Engineer: The binder covers a mostly helical surface of a DUF2288 domain-containing protein, where hydrophobic side chains lie among arginines and glutamates.

The target is: MRETLLASMGPIEFSDIRAHLARGAVILVDPSLDLLEVGEAVARDDKARVGTWIEKGLIGKPTLEQIEAWSKIEGPAWTSLVVQPFVLIREGVTSNEPS

The starting minibinder, 84 residues long, is: SMKEKVKKTLKEVFKKYAPGNKKALVRNLSAQMQIEDEKRLELALDLFLAYVDDAAKNGEDMDQVLDDLVEFLVSTFGVKDINN

The predicted pose of the binder on its target:
């Protein structure tokens, strides 16, 4: 599971996030969280962990205000991780994997 | 139902105006759906048109794409029945 999720992780630009937003598939993940850890919890349907992150405001749907701000940013400024049917999005292109 | 009326309105507006004419689309949808925030509606249409392009490339069902847009508009703007 972790290896499959990691293989889907990569930089993404706003033009490619748009379709996912329209589908309602985007989960915005706070930069303080490990994107892969969140992805594993979502894939396992770990309601307790996911619920805790939602309560703390650390994951959730992006607001229209956030999406508008994103629309003004060019280039691959986000990291995506696919956990079907969701696409997890975190600001920044820095890999979570230690080298 | 509300979603069916919104879908009908979208189909009628898209028949009159090309997808690339966002200003006309925004103006007409804003008036017919009573959405005051035209800037946010324009953003929503930008997302939708990207979805249409992606769906066409992947051979997805365009009716499903339209249903997703209807859901997005209803949930995001609280669209009311305005089809007079």
């Amino acid at each position: 599971m972790r290896e499959t999720l990691l293989a889907s992780m990569g930089p993404i630009e706003f033009s490619d996030i748009r379709a996912h937003l329209a589908r309602g598939a985007v989960i915005l993940v706070d930069p303080s969280l490990d994107l892969l850890e969140v992805g594993e919890a979502v894939a396992r349907d770990d309601k307790a962990r996911v619920g805790t992150w939602i309560e703390k405001g650390l994951i959730g749907k992006p607001t229209l205000e956030q999406i508008e701000a994103w629309s003004k940013i060019e280039g691959p400024a986000w990291t995506s991780l696919v956990v079907q049917p969701f696409v997890l999005i975190r600001e920044g292109v820095t890999s979570n994997e230690p080298s | 139902s509300m979603k069916e009326k919104v879908k009908k309105t979208l189909k009628e507006v898209f028949k009159k105006y090309a997808p690339g004419n966002k200003k006309a689309l925004v103006r007409n949808l804003s008036a017919q759906m009573q959405i005051e925030d035209e800037k946010r509606l324009e953003l929503a249409l930008d997302l939708f048109l990207a979805y249409v392009d992606d769906a066409a490339k992947n051979g997805e069902d365009m009716d499903q794409v339209l249903d997703d847009l209807v859901e997005f508009l209803v949930s995001t703007f609280g669209v009311k029945d305005i089809n007079n």

How do they meet?

Analyst: All structures and binding outcomes here are computed predictions, with no assay behind them. On binder helix 3, R40 and L43 cover target L64, I67 and E68, while L47, A50 and Y51 lie along target R18, A19, L21, A22 and R23. Binder D46 forms a salt bridge with target R18, as binder D54 and E60 do with target R23. From binder helix 4, T76 and F77 touch target L64. Each trial changes the incumbent, the best binder so far.

Engineer: L43 rests against target I67 and E68, and D46 pairs with target R18. Would you expect L43F/D46S to help the binder engage?

Analyst: No, it should hinder engagement severely, so the starting design stays. No reliable bound arrangement emerges. Serine gives up the negative charge and phenylalanine may crowd the target helix, but either could be responsible.

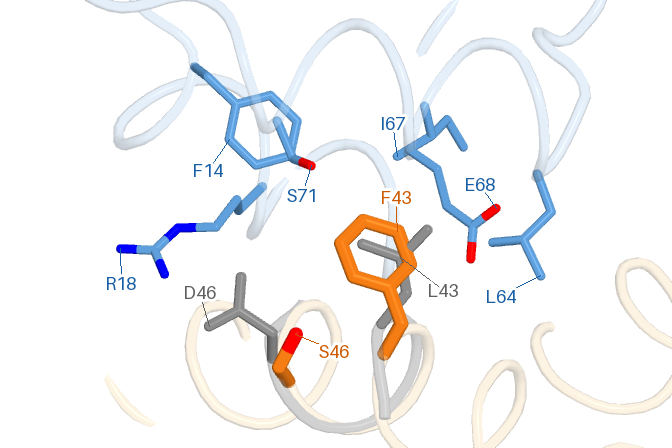
L43F/D46S is shown near target R18, I67 and E68, with old side chains gray, new ones orange and target residues blue. Here and below, any dashes link polar atoms that lie close in one sampled model; the text follows the consensus of the predictions, so the two can differ.

Engineer: On helix 4, S75 has no consistent partner and T76 touches target L64. Does S75T/T76M improve complementarity?

Analyst: Yes, predicted binding improves, and this becomes the incumbent. T75 stays out of the interface, while M76 grazes target P62, L64 and I67. A nonpolar side chain plausibly suits that hydrophobic patch, though the two changes aren't separated.

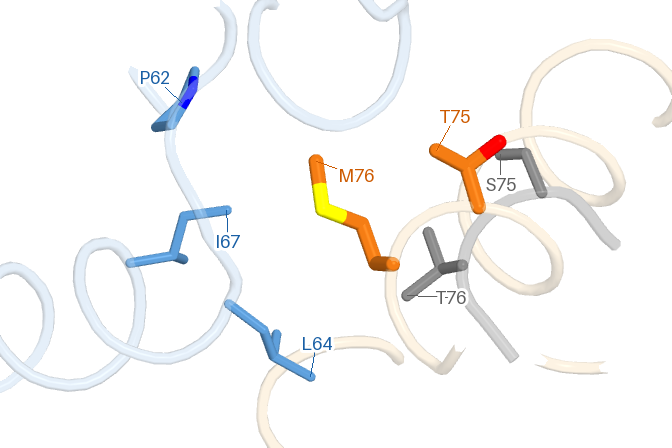
S75T/T76M is shown with target P62, L64 and I67.

Engineer: Given that light contact with the patch, how would M76Q change the interaction?

Analyst: It is predicted to weaken it greatly, so methionine stays. Q76 touches target L64 and hydrogen-bonds to the backbone of target P62 and L64. Other contacts shift, with binder R40 losing a salt bridge to target E68. The new hydrogen bonds may not repay the cost of taking a polar amide out of water.

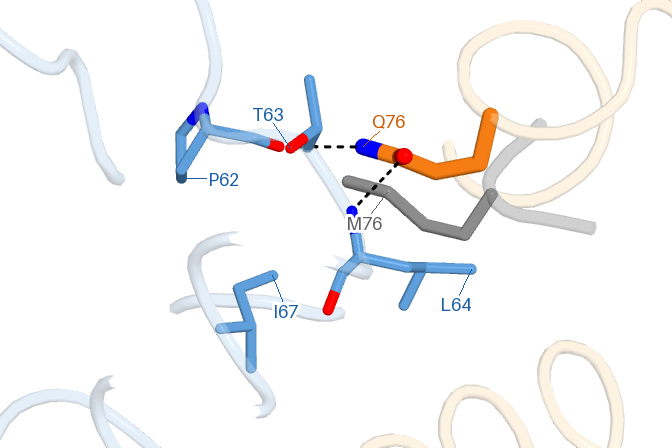
M76Q is shown with target P62, T63, L64 and I67.

Engineer: L25, on helix 2, makes no lasting target contact. True or false: with L25F, the binder no longer binds as well as the incumbent.

Analyst: False; it is predicted to bind better, and the change is kept. F25 has no regular partner on the target either, so contacts don't explain the gain.

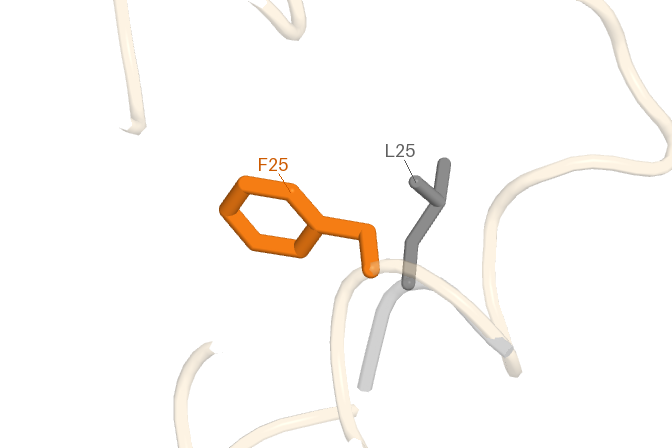
L25F is shown with no target residue close enough to draw.

Engineer: E12 on helix 1 and Q32 on helix 2 also lie outside the interface. Is E12K/Q32F likely to strengthen binding?

Analyst: Yes, by a large predicted margin, and both carry forward. Neither new residue engages the target. Elsewhere, binder D46, D54 and M76 gain packing against target R18, A19 and L21 respectively, while binder L47 and Y51 lose some. The binder may seat differently, but the cause is unclear.

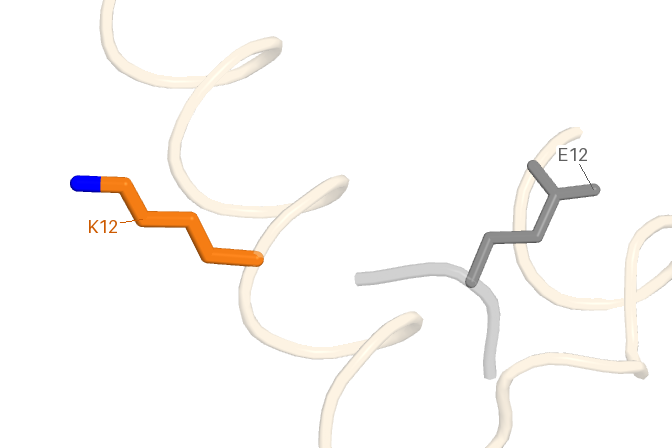
E12K is shown with the old binder laid onto the new pose and no target residue near enough to draw.

Engineer: A50 lies against target R18 and A19; D54 touches target A19 and pairs with target R23. Which binds more strongly, A50R/D54E or the incumbent?

Analyst: The incumbent, by far, in the prediction. The variant has no convincing placement. Arginine probably brings too much bulk and positive charge beside target R18, although the longer acid at 54 could also matter.

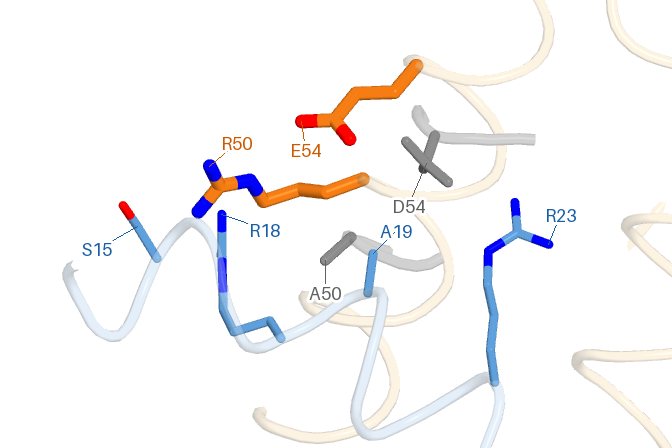
A50R/D54E is laid onto the earlier design's pose beside target R18, A19 and R23.

Engineer: A50 has those same neighbors, and F72 on helix 4 touches target A22. Would you expect A50N/F72Y to help?

Analyst: No, it should hinder engagement badly, and it is dropped. The modelled complex is too uncertain to supply contacts. Both changes add size and polarity, possibly burying groups that find no hydrogen-bond partner.

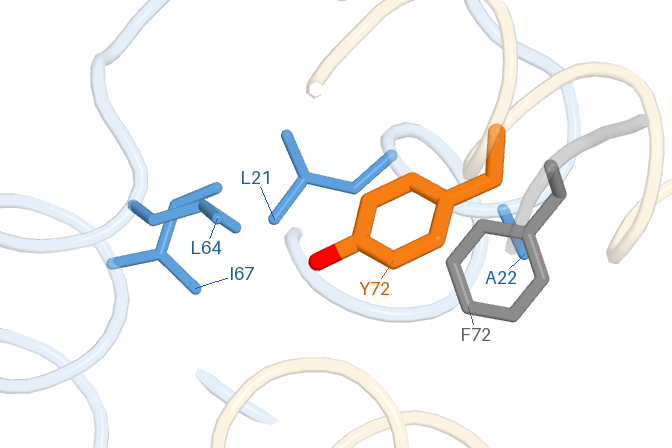
F72Y is shown with target L21, A22, L64 and I67.

Engineer: At the same positions, facing target R18, A19 and A22, does A50I/F72L improve complementarity?

Analyst: No, predicted binding worsens sharply, and the incumbent holds. Again no dependable pose appears. Both replacements are nonpolar, so added polarity can't be the explanation here. Branched isoleucine may not fit, or leucine may leave a gap where the ring sits.

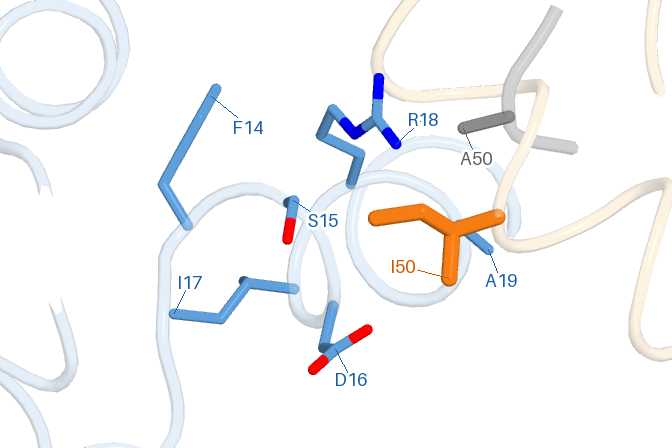
A50I is laid onto the earlier design's pose near target F14, R18 and A19.

Engineer: R40 touches target L64 and E68 and forms salt bridges with target E65 and E68. D54 meets target A19 and R23. How would R40H/D54R change the interaction?

Analyst: It should weaken it greatly, so neither is kept. The binder's position becomes uncertain. Both ends of the contact probably lose their charge match, since histidine is mostly neutral and R54 would face a target arginine.

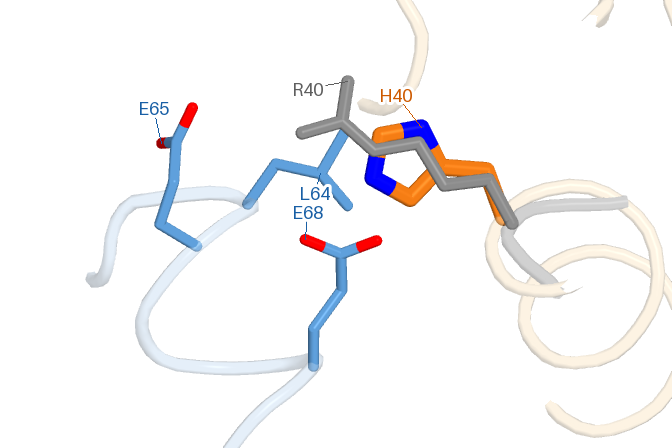
R40H is laid onto the earlier design's pose beside target L64, E65 and E68.

Engineer: D46 pairs with target R18, and Y51 leans on target A22 and R23. True or false: with D46W/Y51Q, the binder falls behind the incumbent.

Analyst: True, it is predicted to bind far less well and is set aside. No clear binding mode remains. Trading a salt bridge for a bulky indole is a plausible cause, but the loss of tyrosine's ring can't be excluded.

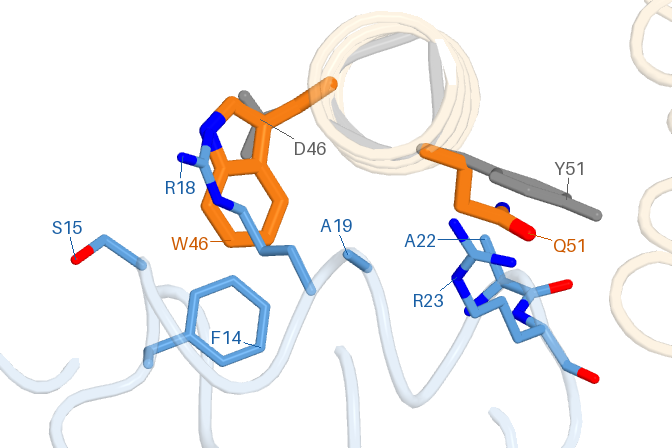
D46W/Y51Q is laid onto the earlier design's pose near target R18, A22 and R23.

Engineer: Y51 still meets target A22 and R23, whereas V74 on helix 4 has no regular partner. Is Y51E/V74R likely to strengthen binding?

Analyst: No, it is predicted to be about neutral, and the incumbent stays. E51 keeps both contacts and adds a salt bridge to target R23; R74 remains unengaged. An aromatic ring seems unnecessary at 51, and the extra charge pair brings no evident benefit in this combination.

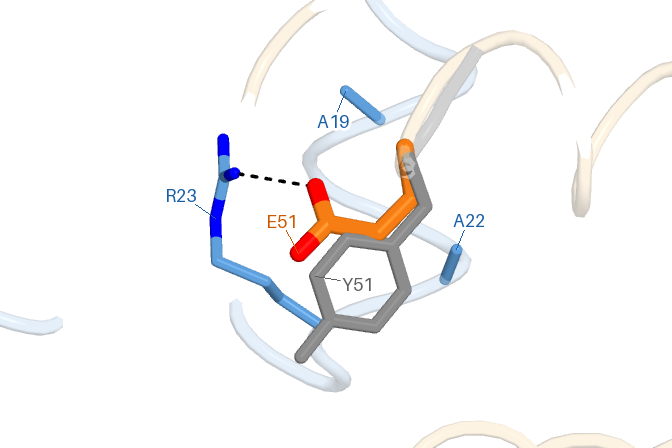
Y51E is shown with target A19, A22 and R23.

Engineer: D46 and L47 both press against target R18, with D46 supplying the salt bridge. How does D46T/L47F rank against the incumbent?

Analyst: The incumbent is predicted to bind much more strongly. The variant can't be placed reliably. Threonine cannot balance the arginine's charge, and phenylalanine may crowd it. As in the earlier D46 trials, a second change clouds the cause.

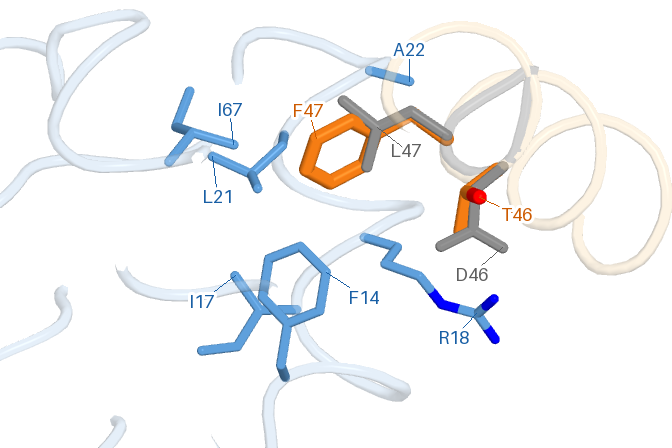
D46T/L47F is laid onto the earlier design's pose near target F14, R18 and L21.

Engineer: R40 reaches target L64, E65 and E68. Would you expect R40Q alone to help engagement?

Analyst: No, it should hinder it greatly, so arginine stays. No trustworthy complex results. Glutamine is long and polar but uncharged, which suggests that positive charge matters beside these target glutamates.

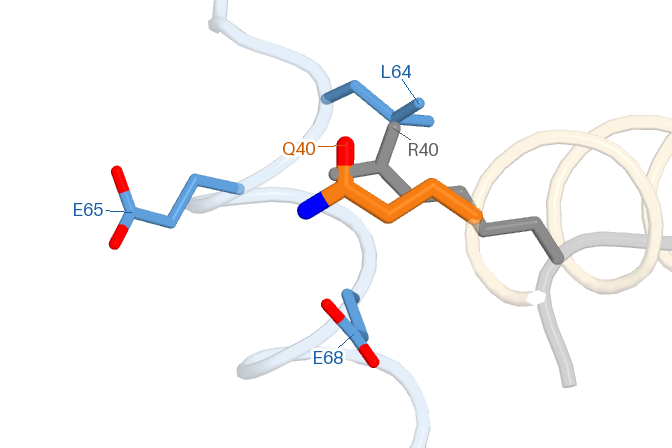
R40Q is shown with target L64, E65 and E68.

Engineer: S30 on helix 2 sits outside the interface, and Y51 touches target A22 and R23. Does S30D/Y51R improve complementarity?

Analyst: Yes, predicted binding improves, making this the incumbent. D30 finds no lasting partner, and R51 keeps tyrosine's contacts. Binder F72 gains target L21, and binder M76 shifts from target L21 to L64, while binder D54 and E60 lose their salt bridges to target R23. Those bridges seem dispensable, and repacking may help, but neither change can take sole credit.

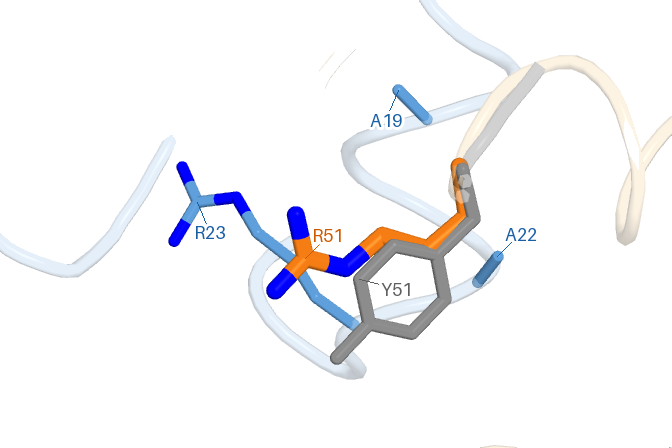
Y51R is shown with target A19, A22 and R23.

Engineer: A50 now touches only target R18. How would A50L change the interaction?

Analyst: It is expected to weaken it greatly, so alanine stays. L50 reaches target R18 and A19, but binder L43 loses target F14 and E68, and binder D46 loses its packing against target R18. Leucine probably props the helices apart, an explanation consistent with every larger residue tried here.

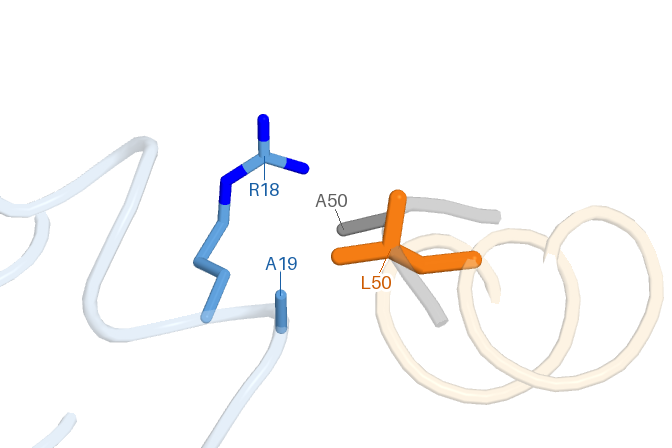
A50L is shown with target R18 and A19.

Engineer: M76 rests on target L64 and I67. True or false: with M76V, the binder no longer binds as well.

Analyst: False; predicted binding is about the same, and the incumbent remains. V76 touches only target L64. Considering the glutamine result, nonpolar character seems to matter more here than reach.

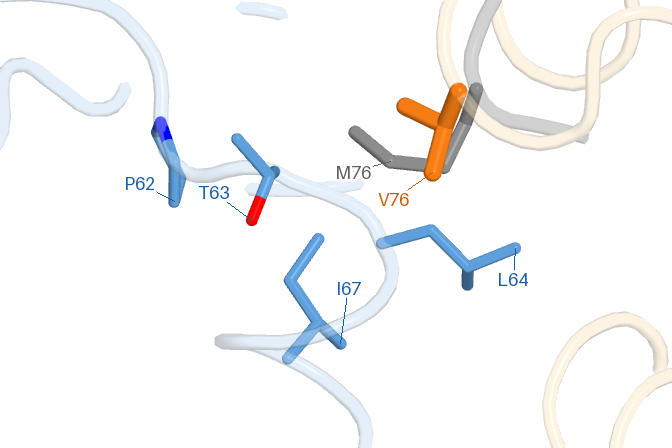
M76V is shown with target P62, T63, L64 and I67.

Engineer: R40 still lies against target L64 and pairs with target E65 and E68. Is R40K likely to strengthen binding?

Analyst: No, the prediction is roughly neutral, so R40 is retained. K40 touches target L64 and E68 without the salt bridges, and a close approach between binder D37 and the similarly charged target E68 disappears. Nearby positive charge may suffice, or reduced repulsion may offset the lost bridges.

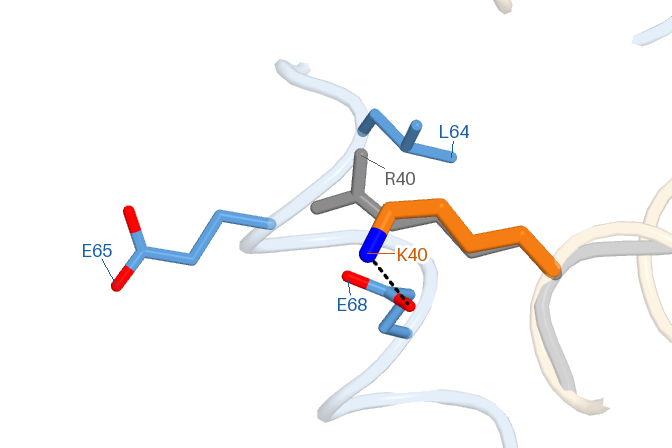
R40K is shown with target L64, E65 and E68.

Engineer: Which design is best overall?

Analyst: The one carrying E12K/L25F/S30D/Q32F/Y51R/S75T/T76M. It is predicted to bind far better than the start, with a confidently modelled interface.

Its sequence is: SMKEKVKKTLKKVFKKYAPGNKKAFVRNLDAFMQIEDEKRLELALDLFLARVDDAAKNGEDMDQVLDDLVEFLVTMFGVKDINN

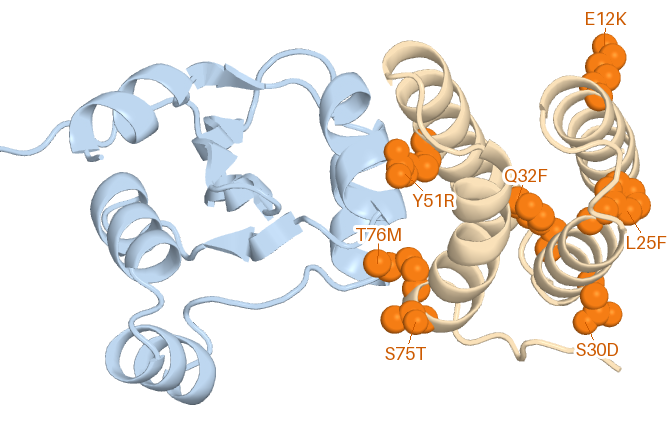
The whole final complex is shown with the target pale blue, the binder pale orange and side chains that differ from the start as orange spheres.

Engineer: What does this target want from a binder?

Analyst: The predictions favor an interface carried by binder helix 3, with arginine or lysine at 40 beside target E65 and E68, and a small alanine at 50 against target R18. They also favor keeping binder D46 paired with that arginine, with leucines at 43 and 47, though this evidence comes only from paired changes. Position 51 appears tolerant, meeting target A22 and R23 as tyrosine, glutamate or arginine.

On binder helix 4, they favor nonpolar methionine or valine at 76, which joins binder F77 on target L64, while binder F72 covers target L21 and A22. Changes outside the interface can bring large predicted gains too, for unclear reasons. The predictions argue against bulk at 50, a neutral residue at 40, a polar amide at 76 and, less certainly, losing the acid at 46.